# Interface mutations in a minibinder designed against a cyanobacterial thioredoxin

The site on this cyanobacterial thioredoxin posed a problem of mixed chemistry. Aromatic and aliphatic side chains lay among acidic and basic ones, on a surface built partly from helices and partly from loops. A binder had to cover the nonpolar groups without leaving nearby charges or backbone groups short of partners.

Target sequence: MVLLVNDRTFNQEVLQSPVPVLVNFEAPWCGLCRIIHPLLLQFQAQCDGEVKLVRINADDNFKLANTYRLKSLPTLILIENGAVKQRLEGFRGRDDLNSALAEIRNSYTKFAKSYTTSEAASVRK

Starting sequence of the 91-residue minibinder: MTWEEFKKLLKEKGVDVSPEDEELAKKVFDFVLLFVRMGLSYEKAVEVAAGKDEELGKILEEFLKGIPDDIEENYVMLLFGMFMKIYLENN

Computed backbone of the complex, before any changes:
């Protein structure tokens, strides 16, 4: 289950989060939002709390939708330490999203695979 | 309610329509007025977008065909949903 966030809880749940937050802007009418939902659940499970996933209904949260200048749905925004690090938007389906989610997961897990296994072992030592 | 009055209301709600988007936003507002004059709610609009009403779906499709092809359909729907909620909450 992905945490639903609104204007009142955004500061606490997103801006003040101790871990990076992937914010999914969606709406009830958005078919592609439903199509990517299983992939987002899988991503949340794979991150094991190292990246927080939230969802925001853009139709109910006009100020947030305007603040982040949404031009399509779904739009995913990665926020770390209160700052936007990445925007994922304008994608056509699950495949476009898969690679971006894998990159985020690899960048933010404690044992990220941004290096080869030998490189990662060397750095830690 | 005129477009200028609604634009002021949008600004009060934290929605600022850029000059580049104003022509689109006016078209969406005119469609909101049509939808509301038919007695239709935001919840019905969601049902129509989900394909659960064939007759109203055709009306929505005709509206979308009148929008330039270079504008994302989901952006048009985002404006429609927000404008429906804002309009109905204040009228």
């Amino acid at each position: 289950m992905v945490l639903l966030v609104n204007d009142r809880t955004f500061n606490q749940e997103v801006l003040q989060s101790p871990v990076p937050v992937l914010v999914n802007f969606e709406a009830p009418w958005c078919g592609l939002c439903r199509i990517i939902h299983p992939l987002l659940l899988q991503f949340q499970a794979q991150c094991d709390g190292e990246v927080k996933l939230v969802r925001i209904n853009a139709d109910d949260n006009f100020k947030l939708a305007n603040t982040y200048r949404l031009k399509s749905l779904p739009t995913l925004i990665l926020i770390e330490n209160g700052a936007v690090k990445q925007r994922l938007e304008g994608f056509r389906g699950r495949d476009d999203l898969n690679s971006a989610l894998a990159e985020i997961r690899n960048s933010y897990t404690k044992f990220a695979k941004s290096y080869t296994t030998s490189e990662a072992a060397s750095v830690r030592k | 309610m005129t477009w200028e009055e609604f634009k002021k209301l949008l600004k009060e709600k934290g929605v600022d329509v850029s000059p580049e988007d104003e022509e689109l936003a006016k078209k969406v507002f005119d469609f909101v007025l049509l939808f509301v004059r038919m007695g239709l709610s935001y919840e019905k609009a969601v049902e129509v977008a989900a394909g659960k009403d064939e007759e109203l779906g055709k009306i929505l499709e005709e509206f979308l065909k009148g929008i330039p092809d270079d504008i994302e359909e989901n952006y048009v729907m985002l404006l429609f949903g927000m404008f429906m909620k804002i309009y109905l909450e204040n009228n």

All structures were computed, and every effect on binding was a prediction drawn from the modelled interface, not a measurement.

In the starting model, the binder's fifth helix supplied much of the interface. Its Asn74, Met77 and Leu78 lay against target Trp29, while its Met82, Lys85 and Ile86 met target Phe62. Salt bridges joined binder Asp21 to target Lys71 and binder Lys85 to target Asp60. All mutations were made in the binder. Each variant was built from, and compared with, the best design up to that point, called the reference.

## 1. Glycine 81 to serine

After mutation of glycine 81 to serine, the binder was predicted to hold the target more tightly than the starting design did. Gly81, in the fifth helix, had only grazed target Asp59, whereas serine formed hydrogen bonds with both Asp59 and target Trp29. A small hydroxyl group probably supplied polar partners while demanding little space. Nearby, binder Ala50 reached target Trp29, binder Leu78 exchanged target Leu70 for Ala58, and binder Tyr42 stopped resting against Asp59. This variant became the reference.

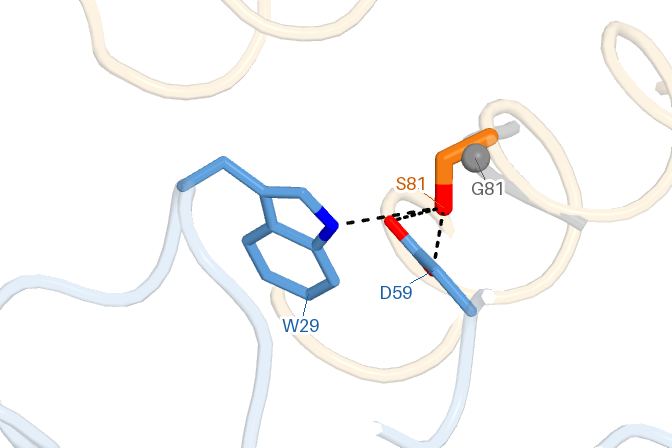
Glycine 81 to serine beside target Trp29 and Asp59, with the old side chain in gray, the new one in orange and target residues in blue. The close-ups each come from a single predicted structure, whose polar contacts are dashed; the text counts only contacts that most of the models share.

## 2. Glycine 14 to alanine

The glycine 14 to alanine variant was expected to keep the affinity of the reference. This loop glycine made only glancing contact with target Phe62, Lys63 and Asn66. The added methyl group settled against Lys63, apparently too small a gain to matter, and glycine was retained.

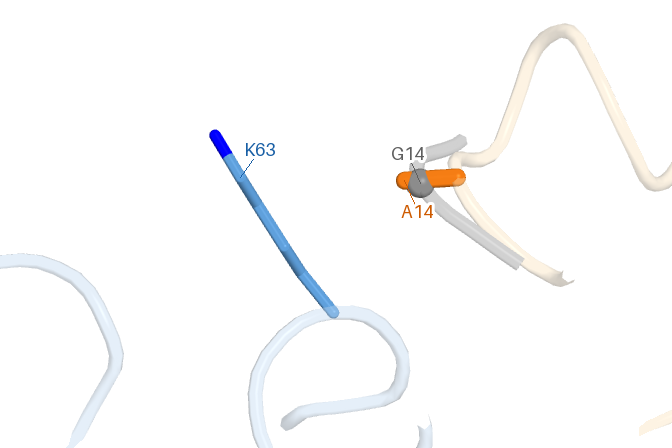
Glycine 14 to alanine, shown with target Lys63.

## 3. Glycine 14 to histidine

As far as predicted binding went, glycine 14 to histidine was neutral. The imidazole ring, like the methyl group before it, lay against target Lys63. Similar outcomes from such different side chains suggested that the position had room to spare but little to offer. The reference was unchanged.

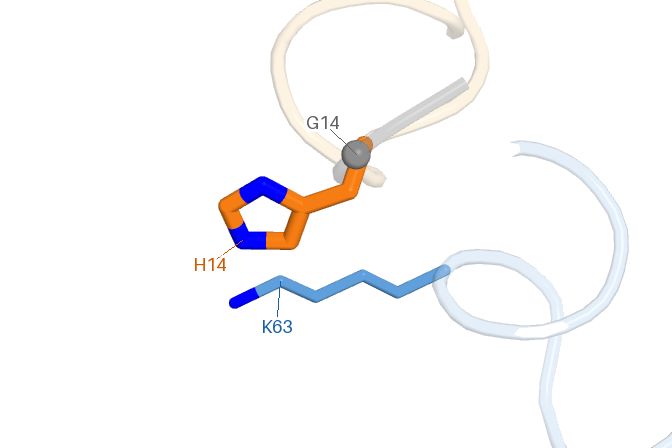
Glycine 14 to histidine, shown with target Lys63.

## 4. Leucine 78 to tyrosine

Introduced into the fifth helix, leucine 78 to tyrosine compromised the predicted affinity. Leucine had nestled against target Trp29 and Ala58. Tyrosine kept both contacts and extended to target Leu73, while binder Lys85 gained a hydrogen bond to the backbone of target Asp59. These additions did not explain the decline, although a rigid ring with a polar tip may have fitted this largely nonpolar spot less well. Leucine was kept.

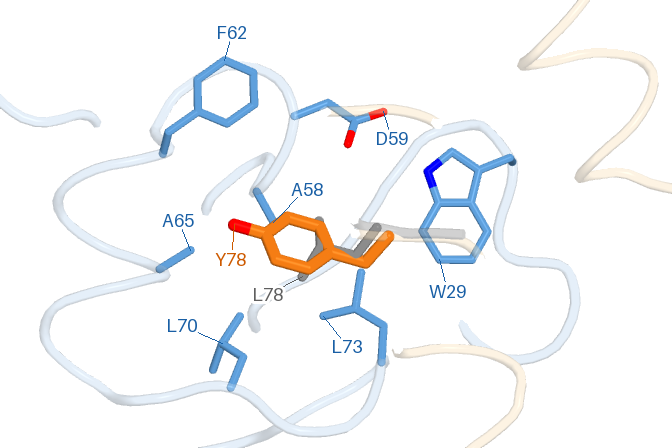
Leucine 78 to tyrosine among target residues including Trp29, Ala58 and Leu73.

## 5. Glycine 14 to valine and leucine 78 to arginine

Modelling of glycine 14 to valine together with leucine 78 to arginine placed the variant below the reference. Val14 touched target Lys63, and its backbone formed a hydrogen bond with target Asn66. Arg78 stayed against target Trp29, gave up Ala58, reached Leu70 and Leu73, and donated hydrogen bonds to the backbone of Leu70 and Lys71. Those bonds may not have repaid the cost of placing a charge among nonpolar groups. The earlier tolerance of position 14 pointed toward arginine as the cause, but neither mutation was tested alone. Both were dropped.

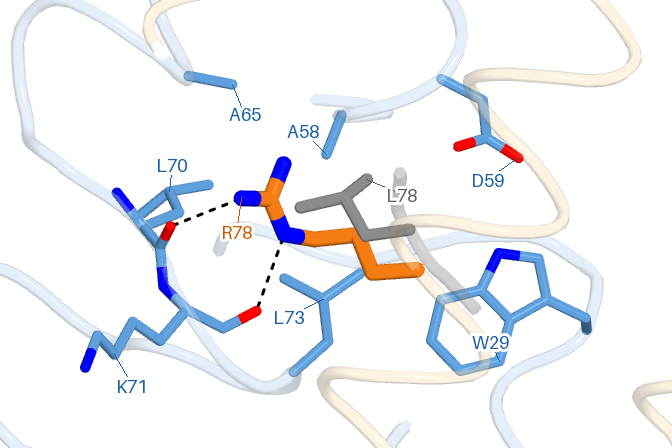
Leucine 78 to arginine among target residues including Trp29, Leu70, Lys71 and Leu73.

## 6. Serine 81 to arginine

With serine 81 changed to arginine, the binder was predicted to grip the target more loosely than the reference did. The serine hydrogen bonds gave way to a salt bridge with target Asp59 and side-chain packing against Asp59 and Trp29. Binder Val15 gained contact with target Asn66, but binder Ala49 and Ala50 both lost Trp29. The long side chain probably crowded the tryptophan away from the binder's third helix, outweighing the charge pairing. Serine remained.

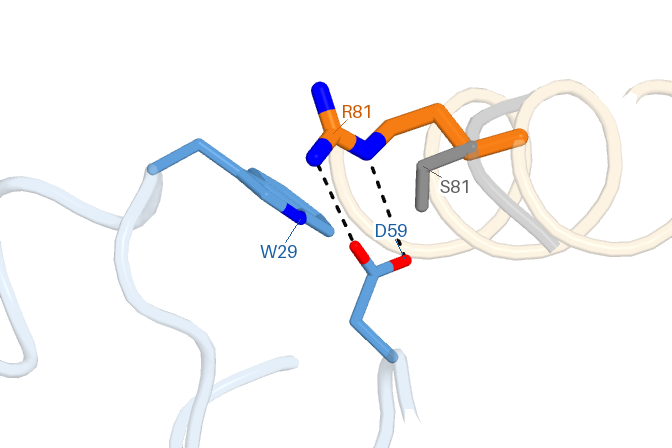
Serine 81 to arginine beside target Trp29 and Asp59.

## 7. Valine 15 to isoleucine and aspartate 16 to glutamate

The variant combining valine 15 to isoleucine with aspartate 16 to glutamate was predicted to match the reference in affinity. In this binder loop, isoleucine preserved the valine's contact with target Phe62 and added one with Asn66. Residue 16 kept its backbone hydrogen bond to Asn66 but lost that to target Arg69. The gain and loss may have cancelled, or both may have been minor. Neither mutation was adopted.

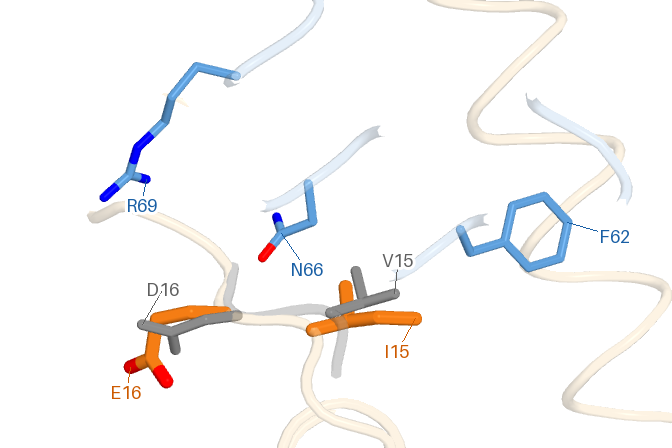
Valine 15 to isoleucine and aspartate 16 to glutamate near target Phe62, Asn66 and Arg69.

## 8. Lysine 85 to glutamate

For computed binding, lysine 85 to glutamate was detrimental. Both side chains leaned on target Phe62 from the fifth helix, but the salt bridge to target Asp60 was replaced by a close approach of like charges. Hydrogen bonds from binder Tyr42 to target Asp59 and from binder Ser81 to target Trp29 also disappeared. Repulsion from the acidic patch plausibly unsettled its surroundings, and lysine was retained.

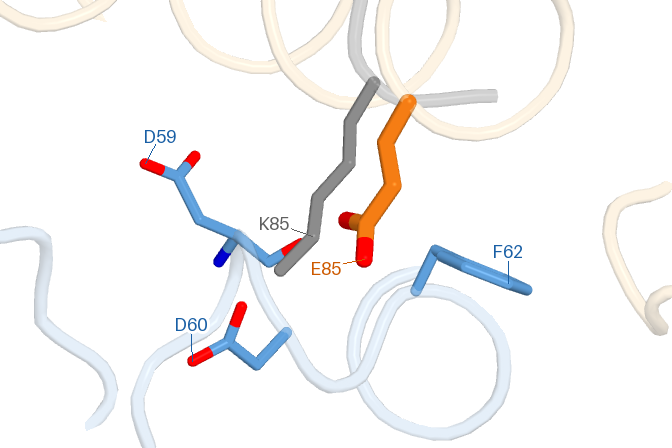
Lysine 85 to glutamate near target Asp59, Asp60 and Phe62.

## 9. Glutamate 72 to aspartate

Glutamate 72 to aspartate, in the loop preceding the fifth helix, improved the predicted affinity. Aspartate maintained the glutamate's contact with target Ser72 and added a hydrogen bond to the backbone of target Leu73. The charge was unchanged, so the shorter, less flexible side chain may simply have sat more readily against the target loop. This variant, carrying Ser81 and Asp72, became the reference.

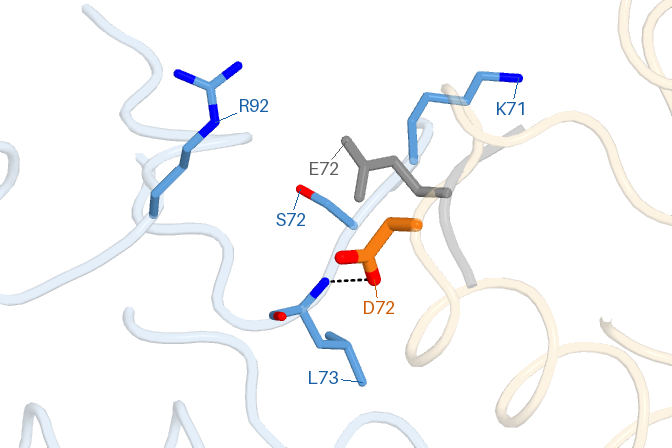
Glutamate 72 to aspartate in the binder, near target Lys71, Ser72, Leu73 and Arg92.

## 10. Aspartate 21 to glutamate

Modelling of aspartate 21 to glutamate placed it level with the reference. From the second helix, the longer acid preserved the salt bridge to target Lys71 and formed another with target Arg69. Ion pairs between flexible side chains often yield little where water competes for them, which may have applied here. Aspartate stayed.

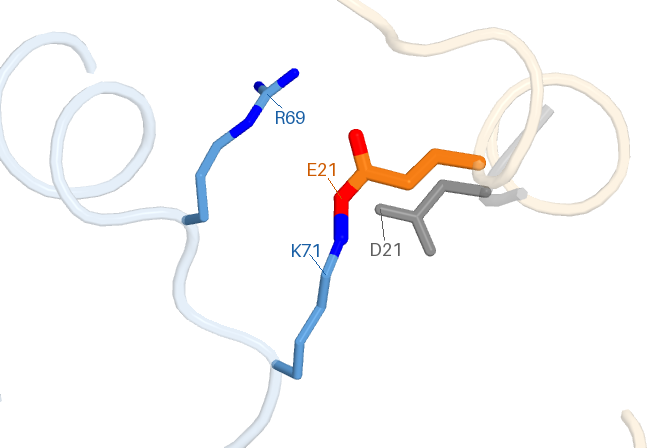
Aspartate 21 to glutamate with target Arg69 and Lys71.

## 11. Aspartate 72 to threonine and leucine 78 to phenylalanine

After mutation of aspartate 72 to threonine and leucine 78 to phenylalanine, the modelled hold on the target was far looser than that of the reference. Thr72 made no lasting contact, forfeiting both target Ser72 and the hydrogen bond to Leu73. Phe78 remained against target Trp29 but shifted from Ala58 and Asp59 toward Ala65 and Leu70. Binder Tyr75 lost touch with Leu70, while the backbone of binder Gly14 gained a hydrogen bond to target Asn66. Either the lost loop contacts or the bulkier ring could have been responsible, and both mutations were discarded.

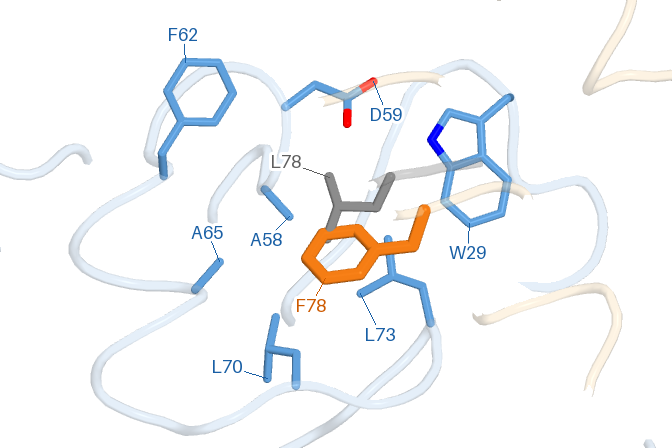
Leucine 78 to phenylalanine among target residues including Trp29, Ala58, Asp59, Ala65 and Leu70.

## 12. Glutamate 20 to phenylalanine

The glutamate 20 to phenylalanine variant was expected to bind about as well as the reference. Glu20, in the second helix, had only brushed target Lys71, and phenylalanine found no consistent partner. Little appeared to be at stake at this peripheral position, and glutamate was kept.

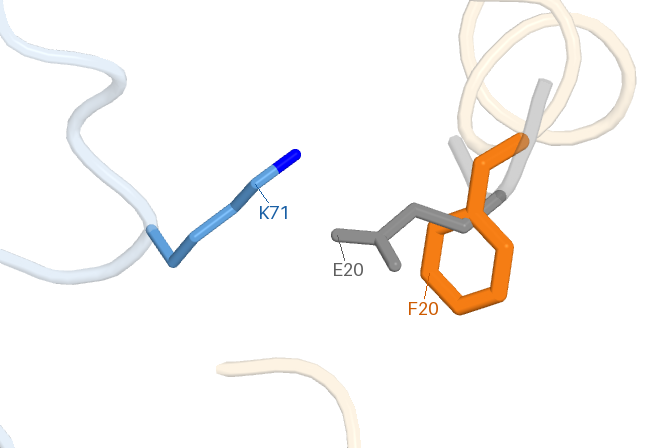
Glutamate 20 to phenylalanine, shown with target Lys71.

## 13. Aspartate 16 to glutamate and asparagine 74 to glutamine

In terms of predicted binding, aspartate 16 to glutamate combined with asparagine 74 to glutamine was highly detrimental. Residue 16 again kept its backbone hydrogen bond to target Asn66 and lost that to Arg69. Gln74, in the fifth helix, still bonded to the backbone of target Leu73 but no longer fitted snugly against Trp29 and Leu73. Binder Asp72, Tyr75 and Leu78 also lost contact with target Ser72, Leu70 and Ala58, respectively.

Because Glu16 had been tolerated in variant 7, albeit with a different partner mutation, glutamine was the likelier cause. Its extra methylene group may have displaced the helix. Neither change was carried forward.

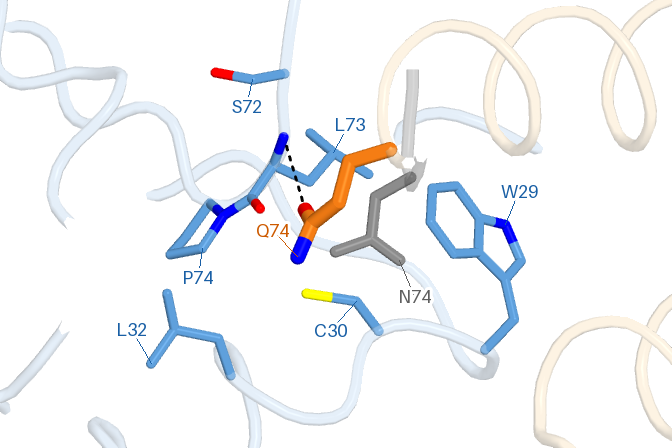
Asparagine 74 to glutamine among target residues including Trp29, Cys30, Ser72 and Leu73.

## 14. Alanine 49 to isoleucine and tyrosine 75 to phenylalanine

Introduced together, alanine 49 to isoleucine and tyrosine 75 to phenylalanine greatly improved the predicted affinity. The contact partners stayed the same: residue 49, in the third helix, met target Trp29, and residue 75, in the fifth, lay against target Leu70 and Lys71. Isoleucine may have covered more of the indole ring, and removing the tyrosine hydroxyl may have eased burial of the aromatic side chain. Their separate contributions were not established. Both joined Ser81 and Asp72 in the new reference.

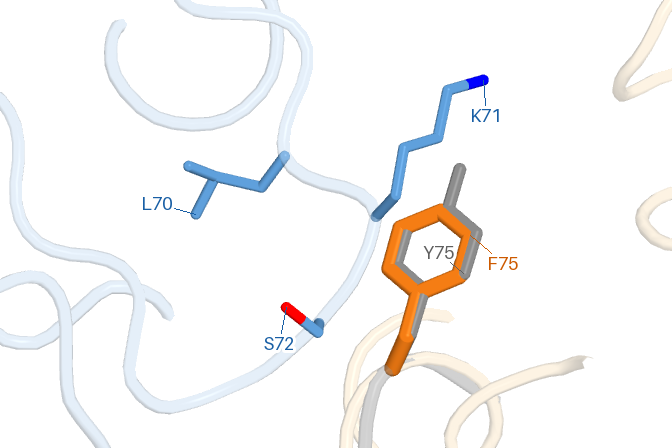
Tyrosine 75 to phenylalanine beside target Leu70, Lys71 and Ser72.

## 15. Aspartate 30 to glutamate and alanine 50 to serine

Modelling of aspartate 30 to glutamate with alanine 50 to serine put the variant on a par with the reference. Neither acid at binder position 30, in the second helix, engaged the target persistently. At position 50, in the third helix, serine skimmed target Trp29 just as alanine had. The outcome was consistent with conservative changes at or beyond the interface rim, and the reference stood.

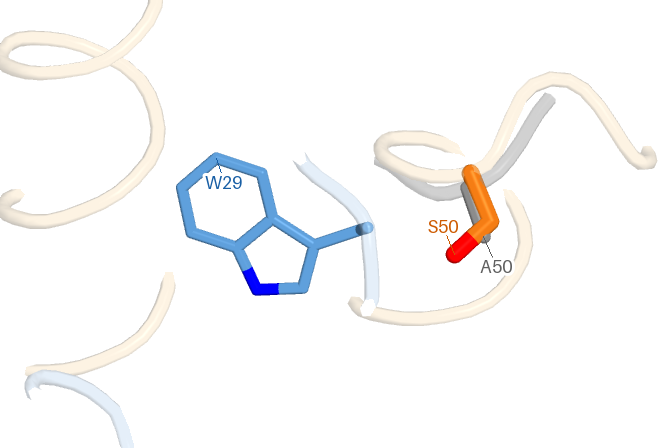
Alanine 50 to serine, shown with target Trp29.

## 16. Aspartate 72 to glutamate and phenylalanine 75 to isoleucine

With aspartate 72 changed to glutamate and phenylalanine 75 to isoleucine, the binder was predicted to hold the target less tightly than the reference did. Glu72 retained the contact with target Ser72 and, in this model, the hydrogen bond to the Leu73 backbone. Ile75 kept target Leu70 and Lys71 and added Ser72. The contacts therefore offered no clear explanation. Variant 9 had already favored aspartate over glutamate, evidently for more than the ability to form that bond, so the loss could not be assigned to removal of the ring. Neither mutation was kept.

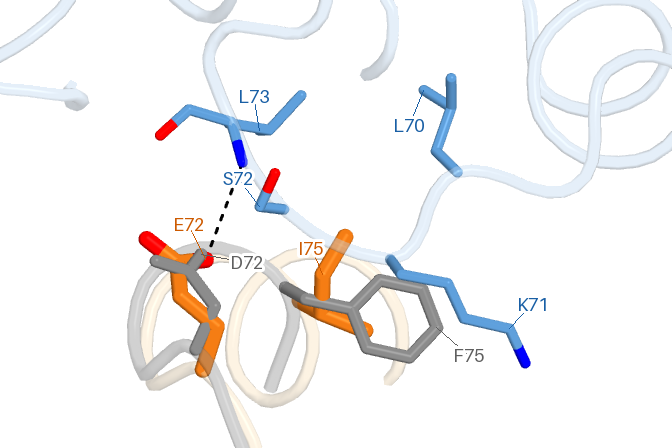
Phenylalanine 75 to isoleucine and aspartate 72 to glutamate in the binder, near target Leu70, Lys71, Ser72 and Leu73.

## Final design and requirements of the site

The best design was variant 14, which carried Ile49, Asp72, Phe75 and Ser81. It was predicted to bind far better than the starting design, and its interface was modelled with confidence.

Final sequence: MTWEEFKKLLKEKGVDVSPEDEELAKKVFDFVLLFVRMGLSYEKAVEVIAGKDEELGKILEEFLKGIPDDIDENFVMLLFSMFMKIYLENN

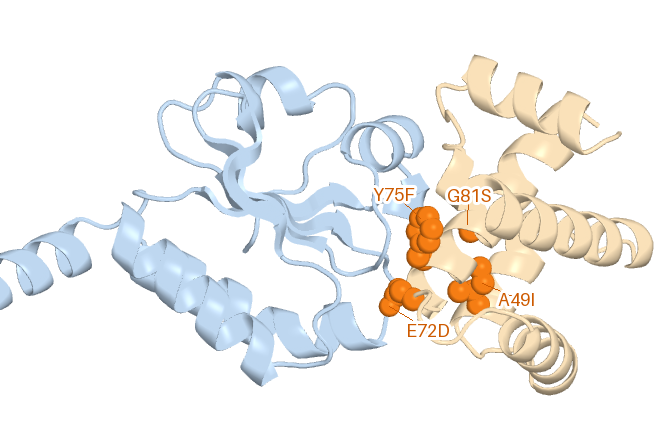
The final complex, with the target in pale blue, the binder in pale orange and side chains that differ from the start as orange spheres.

The predictions favored close, mostly nonpolar coverage of target Trp29, provided by binder Ile49, Met77 and Leu78 together with the compact amide of Asn74. Binder Met82 and Ile86 covered target Phe62, and Phe75 lay along target Leu70 and Lys71, although Phe75 and Ile49 were supported only as a pair. Short polar side chains were preferred beside these nonpolar contacts: serine at binder position 81 for target Asp59, and aspartate at 72 and probably asparagine at 74 for the backbone of target Leu73. Binder Asp16, Glu20 and Asp21 complemented target Arg69 and Lys71 in the final model, but changes at these positions, as at 14, 15, 30 and 50, brought no predicted gain.

The predictions argued against arginine at binder position 81 and against an acid at 85, near target Asp60. They also favored keeping leucine at 78, since every variant with an aromatic or charged residue there fared worse, although only tyrosine was tested alone. Added hydrogen bonds or salt bridges did not reliably improve predicted binding, and side chains sized to preserve the packing around target Trp29 and Leu73 appeared the safer choice.